# A nanobody against a Rhodobacterales HdeA/HdeB family protein

The target was an HdeA/HdeB family protein from Rhodobacterales: MLRLAVALILSGTPALADAWGDKKCDLYRAAFDDARAMLGSDGISDSFTDGNARFIASGCTEQIRICPQSAKELELADMLTVMTMSEGMASTFVPFGCL

The starting nanobody, numbered sequentially along its chain, was: QVQLVESGGGLVQAGGSLRLSCAASGFIYSDDATGWYRQAPGKQRELVAAILSGDLTIYADFVEGRFTISRGNAKNTVYLQMNSLSVEDTAVYYCATVYFGVDEPIREYWGQGTQVTVSS

This is the structural model for those sequences.
Amino acid sequence: MLRLAVALILSGTPALADAWGDKKCDLYRAAFDDARAMLGSDGISDSFTDGNARFIASGCTEQIRICPQSAKELELADMLTVMTMSEGMASTFVPFGCL
Amino acid sequence: QVQLVESGGGLVQAGGSLRLSCAASGFIYSDDATGWYRQAPGKQRELVAAILSGDLTIYADFVEGRFTISRGNAKNTVYLQMNSLSVEDTAVYYCATVYFGVDEPIREYWGQGTQVTVSS
């Protein structure tokens, strides 16, 4: 009885979920830095940049929707989406959405 | 309704080449981002290469200059030219397209996959 209860506690999923969530957010942060270096800042609004920084600072868990408003913002959003889909993450991980 | 169809996979000797095609039916590509991904058995799917709306290209580090992604002249087909293939390139290759519209929801479409097998 106590050994089964201890085994359930030791199998705690929050640590594994936090570790994978942290890895996904680290991958997103690296992708964001790389994409900005590749595309530059012309046509990228402060609200787009600040929204991504908030998302990353939350551990990529804050439910925010960043709607790309320029051609450069659309290209950056596309880039981040295709880069992060490759890491075993769905396209719904990224904070981009309109409406 | 959009469908993506991969073709050009098959069996090839190490050091050989293949050209994969991703053809869209139902509408013509215009400014969608398209990526090639691969998945070997027991492994996670990984990006191989992508081509964005501005024709900017992205390659995974393991490509090491061996592969080239491109669009066809009519922009309804995306190609992956794979040279200097090795056994580590053996996988199912998928194409996917992603579109963010200002007034539209995100669209994510996947093909069925094409097998690439590299023998030593």

All structures, and all gains, losses and ties in binding, were computed rather than measured.

## CDR2 and the surface around target Met79

In trial 1, the binder bearing Leu52Met + Leu56Tyr + Ile106Gln was predicted to bind about as well as the starting design. Met52 extended the leucine's contact with target Met79 to Glu75, Asp78 and Val82. Tyr56 settled against target Met79, and Gln106 hydrogen-bonded to the backbone of target Ser91. These additions brought no clear benefit, so the starting design remained the parent sequence.

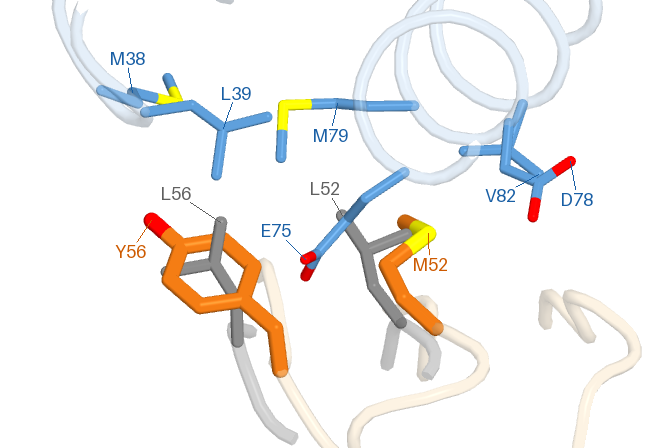
Leu52Met and Leu56Tyr near target Glu75, Asp78, Met79 and Val82, with old side chains gray, new ones orange and target residues blue. Each close-up shows one of several predicted models, with close polar atoms joined by dashes; some don't hold up in repeat predictions, and the text doesn't count them.

Trial 2 introduced Leu52Ile + Thr57Asp + Ile58Leu, and predicted affinity was maintained. Positions 52 and 58 had both rested on target Met79; Ile52 now also reached target Glu75 and Asp78, and Leu58 reached Met38 and Met83. Position 57 made no lasting contact either way. The patch seemed to tolerate reshaped aliphatic side chains, but the swaps were not kept.

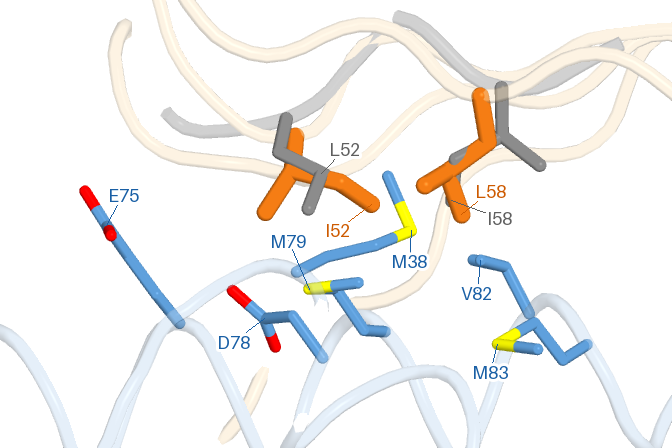
Leu52Ile and Ile58Leu beside target Met38, Glu75, Asp78, Met79 and Met83.

## CDR3 and the flanking loops along the target helix

Incorporating Ala33Gly + Thr57Glu + Glu108Asp in trial 3 was predicted to reduce affinity sharply. Ala33 had touched target Asp78, while Glu108 had lain against target Met85 and hydrogen-bonded to Ser91. No reliable pose emerged. Glycine may have cost a small contact and loosened CDR1, but its effect could not be separated from the others.

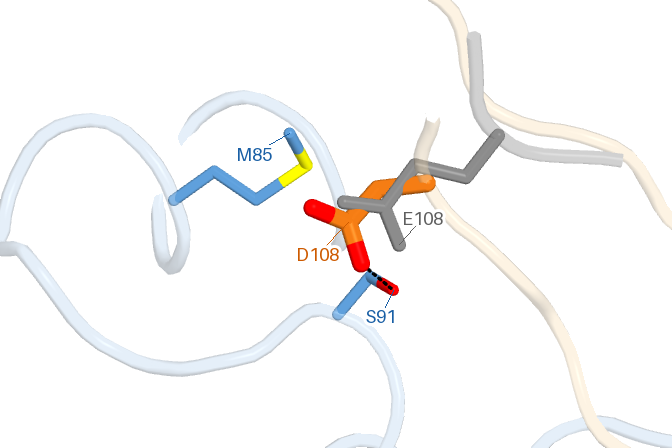
Glu108Asp with target Met85 and Ser91.

The trial 4 binder, carrying Ile58Leu + Phe100Trp + Val102Ser, was expected to hold the target about as well as the parent sequence. Trp100 preserved the phenylalanine's contacts with target Ala77 and Phe96, added Val94 and donated a hydrogen bond to Asp78. Leu58 stayed on target Met79, and position 102 remained peripheral. The larger ring evidently fitted, although the parent sequence was retained.

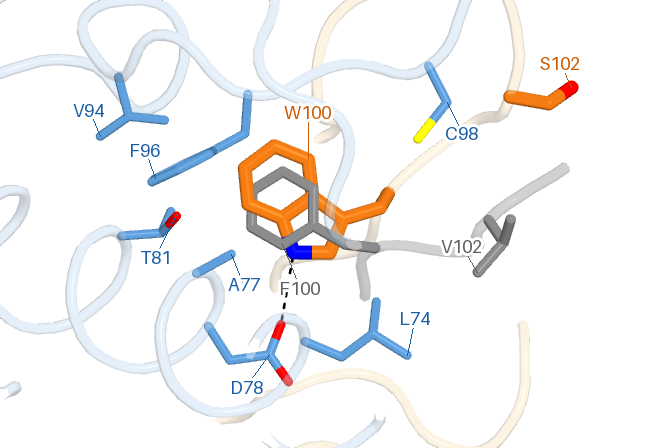
Phe100Trp and Val102Ser among target Ala77, Asp78, Val94, Phe96 and Cys98.

Trial 5 made Ser53Asp + Leu56Phe + Val98Tyr, and computed affinity worsened greatly. Val98 had fitted against target Thr81 and Met85, while Ser53 had grazed target Glu75 and Asp78. The variant could not be placed with confidence. Tyrosine may have crowded the valine's site, and aspartate may have been repelled by the two acids.

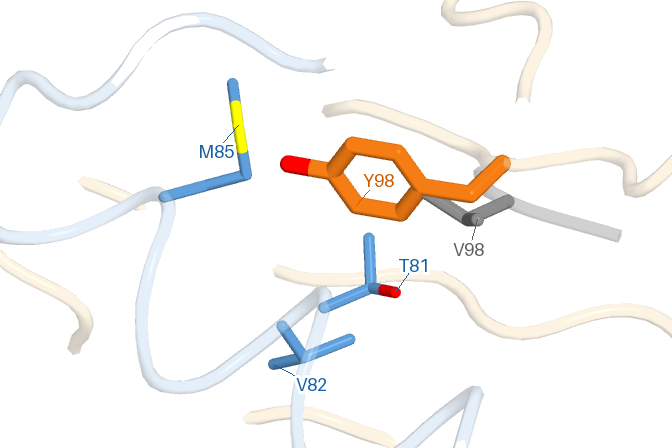
Val98Tyr beside target Thr81, Val82 and Met85.

Adding Ile58Gly + Tyr99Ala + Glu108Arg in trial 6 was predicted to weaken binding severely. The swaps removed the side chain resting on target Met79 and reversed the charge beside target Ser91. Tyr99 had made no steady target contact, though it might have supported CDR3. With the new pose uncertain, any of these could have mattered.

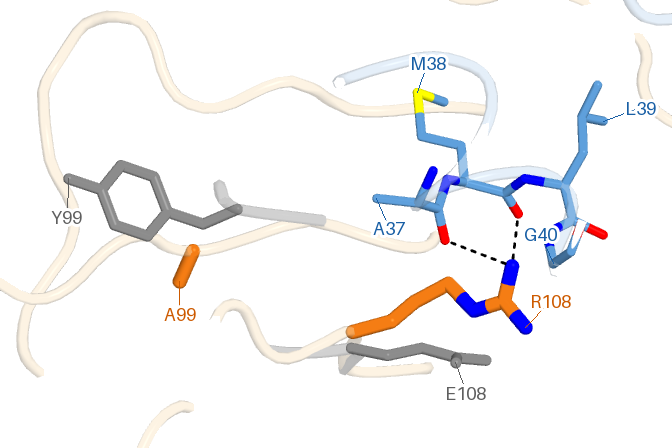
Glu108Arg and Tyr99Ala with target Ala37, Met38, Leu39 and Gly40, the parent binder overlaid on the variant's pose.

With Gly54Pro + Leu56Gln + Gly101Ala, the trial 7 binder was modelled as binding less well than the parent sequence. Pro54 lost the glycine's faint contact with target Glu75, Gln56 leaned on target Leu39, and position 101 stayed unengaged. The binder's Ile58 and Val98 gained target Met83 and Val82, respectively. The contacts did not explain the decline; replacing two glycines may have strained the loops.

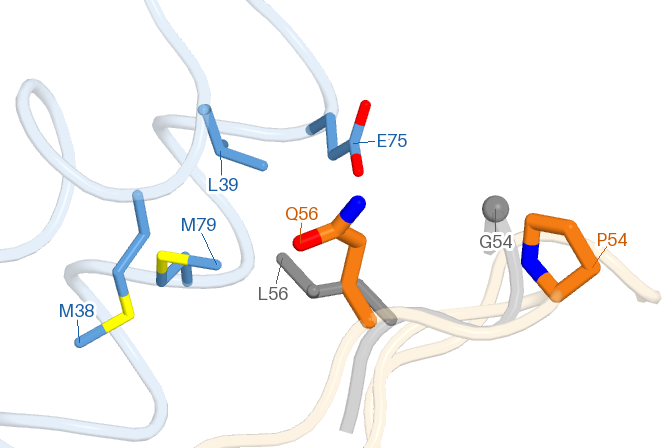
Leu56Gln and Gly54Pro near target Met38, Leu39, Glu75 and Met79.

Trial 8 brought Leu52His + Val98Ser + Val102Trp, and predicted affinity fell steeply. Leu52 had covered target Met79, Val98 had met target Thr81 and Met85, and Val102 had only brushed target Cys98. There was no dependable new pose, but making two hydrophobic contact residues more polar was a plausible cause.

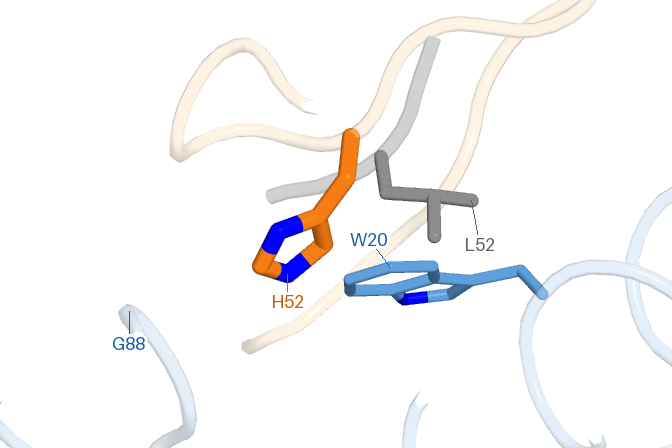
Leu52His with target Trp20 and Gly88, the parent binder overlaid on the variant's pose.

Introducing Leu52Lys + Val98Asn + Phe100Arg in trial 9 was expected to cut affinity drastically. The same two aliphatic residues were replaced, along with the ring that had lain on target Ala77 and Phe96. No convincing complex resulted, perhaps because burying charged and polar groups on these largely nonpolar surfaces cost too much.

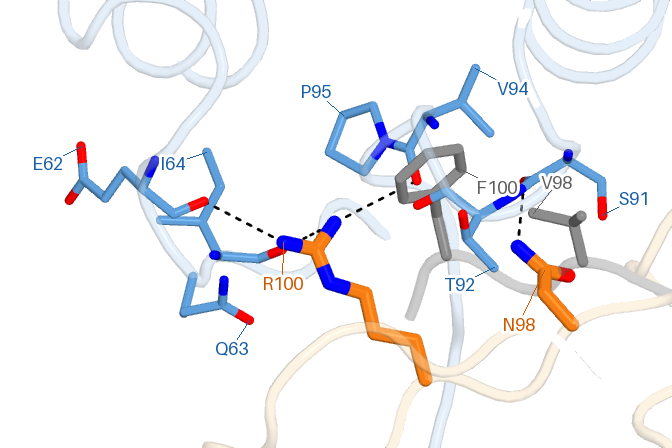
Phe100Arg and Val98Asn with target Glu62, Gln63, Ser91 and Val94, the parent binder overlaid on the variant's pose.

## The rims at target Glu75 and Ser91

In trial 10, the binder bearing Leu56Arg + Asp103Asn + Ile106Pro was predicted to bind better than the parent sequence. All three positions had made only glancing contacts. Arg56 now lay along target Leu39 and formed a salt bridge with Glu75, a natural fit for a long chain with a positive tip. Asn103 paired backbone to backbone with target Cys98 and touched Leu99, while Pro106 met target Val94 and made a backbone hydrogen bond to Ser91. The binder's Ser53 and Glu108 also gained backbone hydrogen bonds, to target Asp78 and Ser91, respectively. The three swaps were carried forward together.

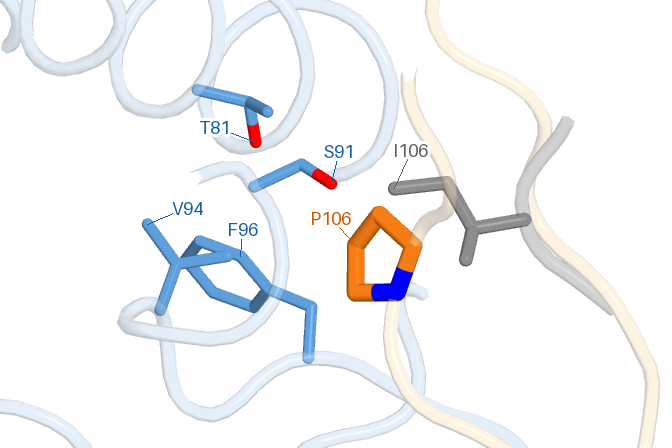
Ile106Pro among target Thr81, Ser91, Val94 and Phe96.

Trial 11 added Gly54Ser + Glu104Leu + Glu108Asp, and computed affinity held about level. Ser54 gained a hydrogen bond to target Glu75, Leu104 closed onto target Arg65 and Gly97, and Asp108 kept target Met85 and Ser91. However, Asn103 lost target Cys98 and Leu99, and Ile58 lost target Met38. Gains and losses may have cancelled, and the set was not kept.

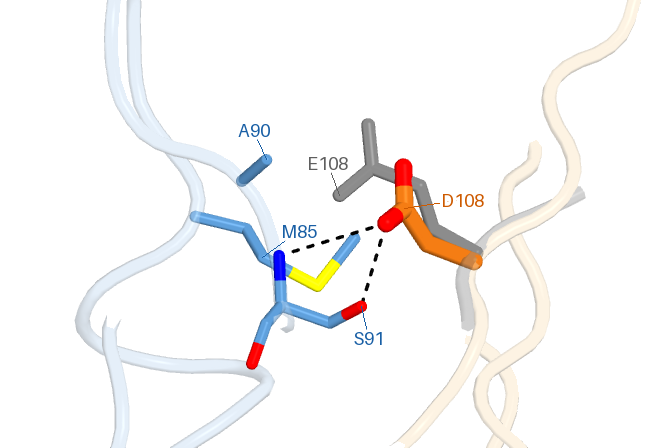
Glu108Asp beside target Met85, Ala90 and Ser91.

## The helix face around target Asp78

Incorporating Leu52Ile + Val98Pro + Phe100Val in trial 12 was predicted to lower affinity greatly. Phe100 had spanned target Leu74, Ala77 and Asp78, with Val98 alongside on target Thr81 and Met85. The variant had no trustworthy pose. Since Ile52 had been tolerated earlier, the likelier causes were the missing ring and proline's constraint on the backbone.

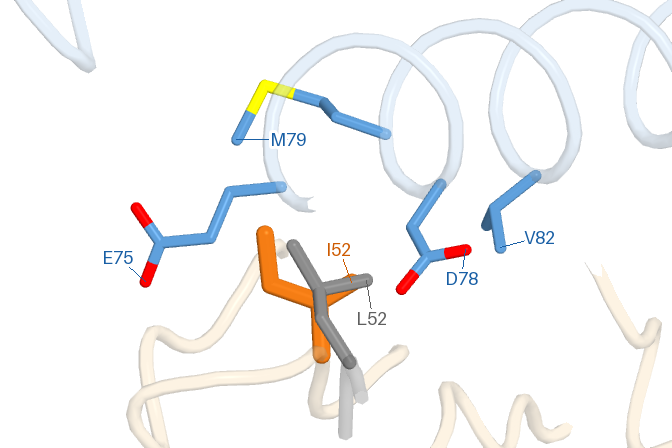
Leu52Ile with target Glu75, Asp78, Met79 and Val82.

Carrying Ser53Arg + Ile58Leu + Glu108Asp, the trial 13 binder roughly matched the parent sequence in predicted binding. Arg53 exchanged the serine's hydrogen bonds to target Asp78 for a salt bridge. Leu58 kept target Met79 but not Met38, and Asp108 stayed on target Met85 and Ser91. Elsewhere, Asn103 gained a bond to target Arg65 and Phe100 lost target Leu74. It looked like an even trade, and the parent sequence stood.

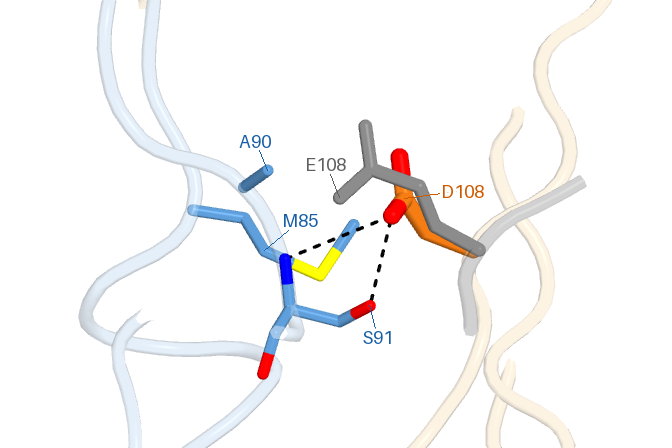
Glu108Asp near target Met85, Ala90 and Ser91.

Trial 14 made Leu52Lys + Gly54Tyr + Pro106Thr, and modelled affinity worsened sharply. Leu52 had lain across target Glu75, Asp78 and Met79, and Pro106 against target Val94. No firm pose was found. Despite the nearby acids, lysine may have suited the methionine contact poorly, and the other swaps could have reshaped both loops.

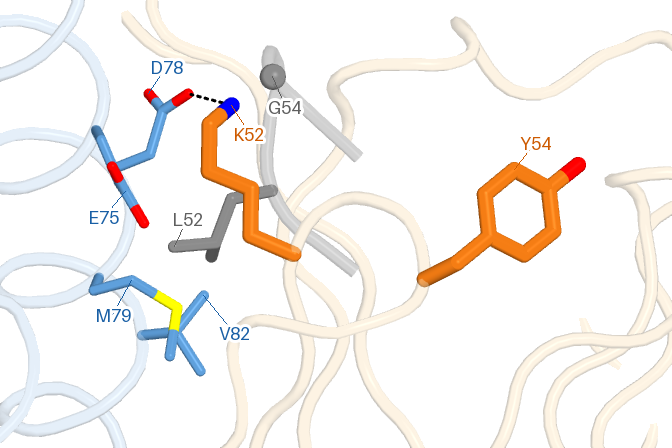
Leu52Lys and Gly54Tyr beside target Glu75, Asp78, Met79 and Val82.

Adding Ala33Tyr + Gly101Arg + Arg107Ser in trial 15 was expected to weaken binding greatly. Ala33 had sat directly against target Asp78, whereas Gly101 and Arg107 had merely skimmed target Cys98 and Ser91, respectively. There may have been no room for tyrosine, though the pose was too uncertain to tell.

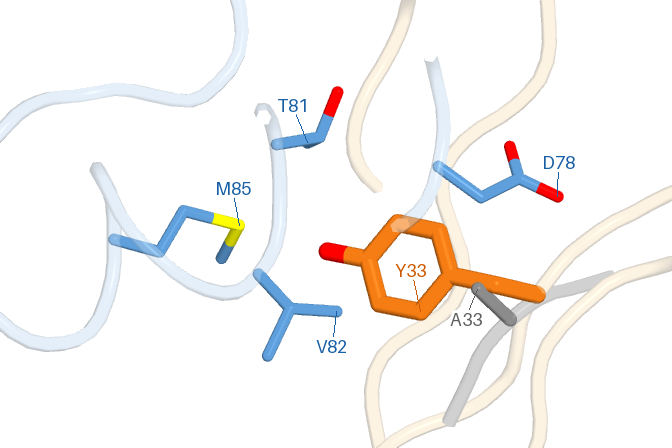
Ala33Tyr with target Asp78, Thr81, Val82 and Met85.

## The CDR2 tip and the target's C-terminal loop

In trial 16, the binder bearing Gly54Ser + Arg107Leu + Glu108Asp was predicted to bind more tightly than the parent sequence. Ser54 supplied a hydrogen bond to target Glu75 that glycine had lacked. Asp108 retained the glutamate's contacts and added a hydrogen bond to target Ser91, which Leu107, like the arginine, scarcely reached. Ser54 and Asp108 had given no net gain alongside Leu104 in trial 11, so context seemed to matter; this time Asn103 kept its contacts. All three swaps entered the parent sequence.

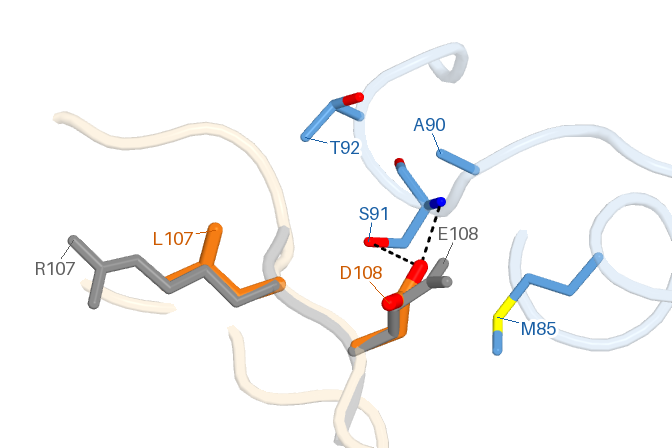
Glu108Asp and Arg107Leu near target Met85, Ala90, Ser91 and Thr92.

Trial 17 introduced Ser54Phe + Arg56Tyr + Pro105Glu, and predicted affinity dropped steeply. Phe54 rested on target Ala71 and Glu75, and Tyr56 on target Leu39 and Met79, but the hydrogen bond and salt bridge to Glu75 were gone. Glu105 loosened the proline's contact with target Thr92, and Pro106 lost target Val94. Aromatic packing apparently could not make up for these losses.

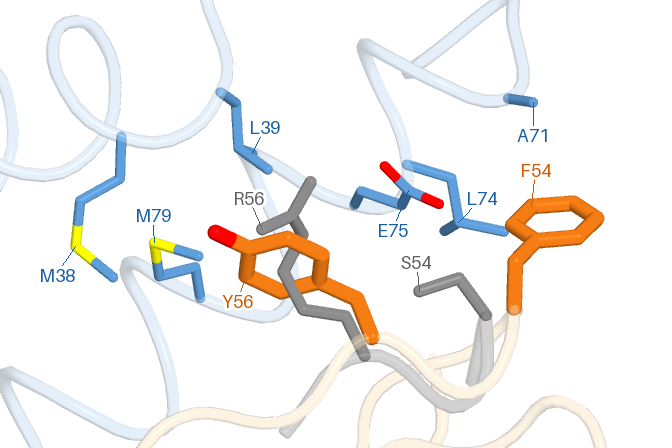
Arg56Tyr and Ser54Phe among target Leu39, Ala71, Glu75 and Met79.

Incorporating Phe100Trp + Glu104Leu + Pro105Ile in trial 18 was predicted to boost affinity. Trp100 kept target Ala77 and Phe96, added Leu74 and Asp78, and hydrogen-bonded to the latter. Leu104 settled on target Cys98, which the glutamate had only brushed. Ile105 made only light contacts, Ala33 left target Asp78, and Arg56 lost its packing on target Glu75 while keeping the salt bridge. Trp100 and Leu104 had each appeared in neutral trials, so the credit belonged to the combination, which was carried forward.

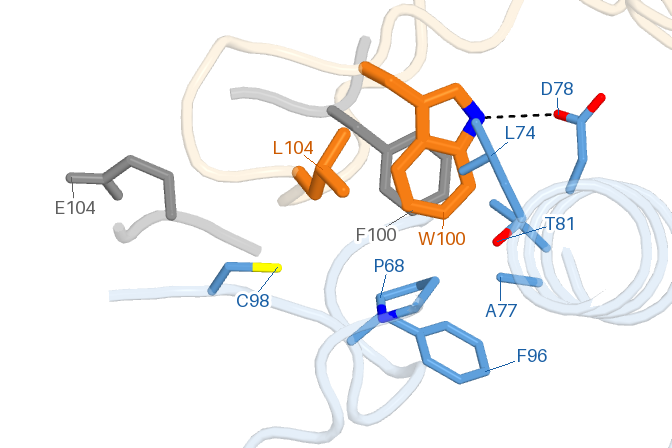
Phe100Trp and Glu104Leu among target Leu74, Ala77, Asp78, Phe96 and Cys98.

The trial 19 binder, with Ser53Ile + Gly101Asn + Leu107Ser, was predicted to bind far worse than the parent sequence. Ser53 had held target Asp78 through both backbone and side chain. The binder now adopted a different pose, with Ile53 on target Pro68 and Phe96, Asn101 grazing target Gln63 and Ser107 grazing target Ala90. Leaving that aspartate without a polar partner at binder position 53 may have encouraged the shift. The swaps were dropped.

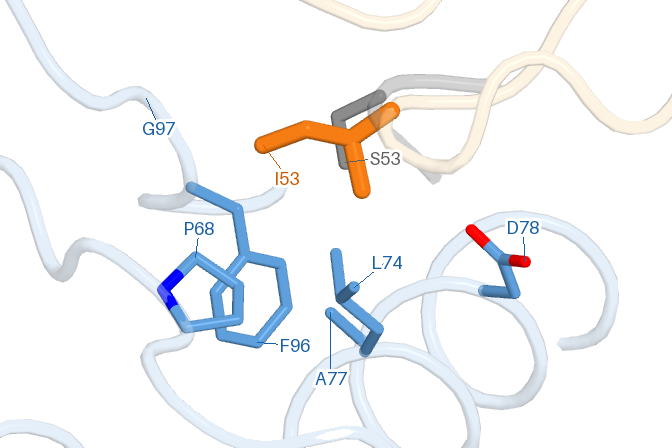
Ser53Ile with target Pro68, Asp78 and Phe96, the parent binder overlaid on the variant's pose.

## The interface as a whole

The best design came from trial 18, had a confidently modelled interface and was predicted to bind far better than the start. It carried Gly54Ser + Leu56Arg + Phe100Trp + Asp103Asn + Glu104Leu + Pro105Ile + Ile106Pro + Arg107Leu + Glu108Asp.

Its sequence was: QVQLVESGGGLVQAGGSLRLSCAASGFIYSDDATGWYRQAPGKQRELVAAILSSDRTIYADFVEGRFTISRGNAKNTVYLQMNSLSVEDTAVYYCATVYWGVNLIPLDYWGQGTQVTVSS

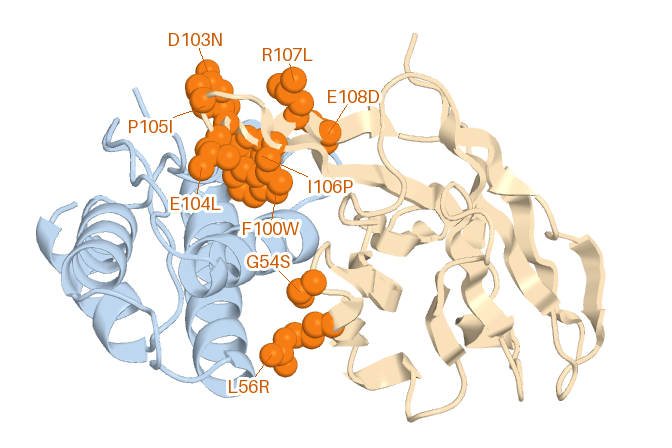
The whole final complex, with the target pale blue, the binder pale orange and side chains that differ from the start as orange spheres.

The predictions favored a hydrophobic center. Aliphatic binder residues at 52 and 58 covered target Met79, a compact valine at 98 met target Thr81 and Met85, and an aromatic ring at 100 lay on target Ala77 and Phe96, with tryptophan also bonding to Asp78. The binder's unchanged Tyr37, Leu47, Ala50 and Trp110 completed the cover over target Val82, Met83 and Met85.

Around that center, they favored matched polar partners: serine or arginine at binder position 53 for target Asp78, Ser54 and Arg56 for target Glu75, and an acid at 108 for target Ser91. In CDR3, Asn103, Leu104 and Pro106 followed the target's C-terminal loop through backbone hydrogen bonds and nonpolar contacts.

Because every trial combined swaps, the cautions remained inferences. The predictions disfavored sets that put histidine or lysine at binder position 52, replaced Val98, removed the ring at 100, changed Ala33, reversed the charge at 108, or placed proline or an aromatic ring at 54. Overall, they favored keeping the hydrophobic center intact while giving the target's acidic residues polar partners.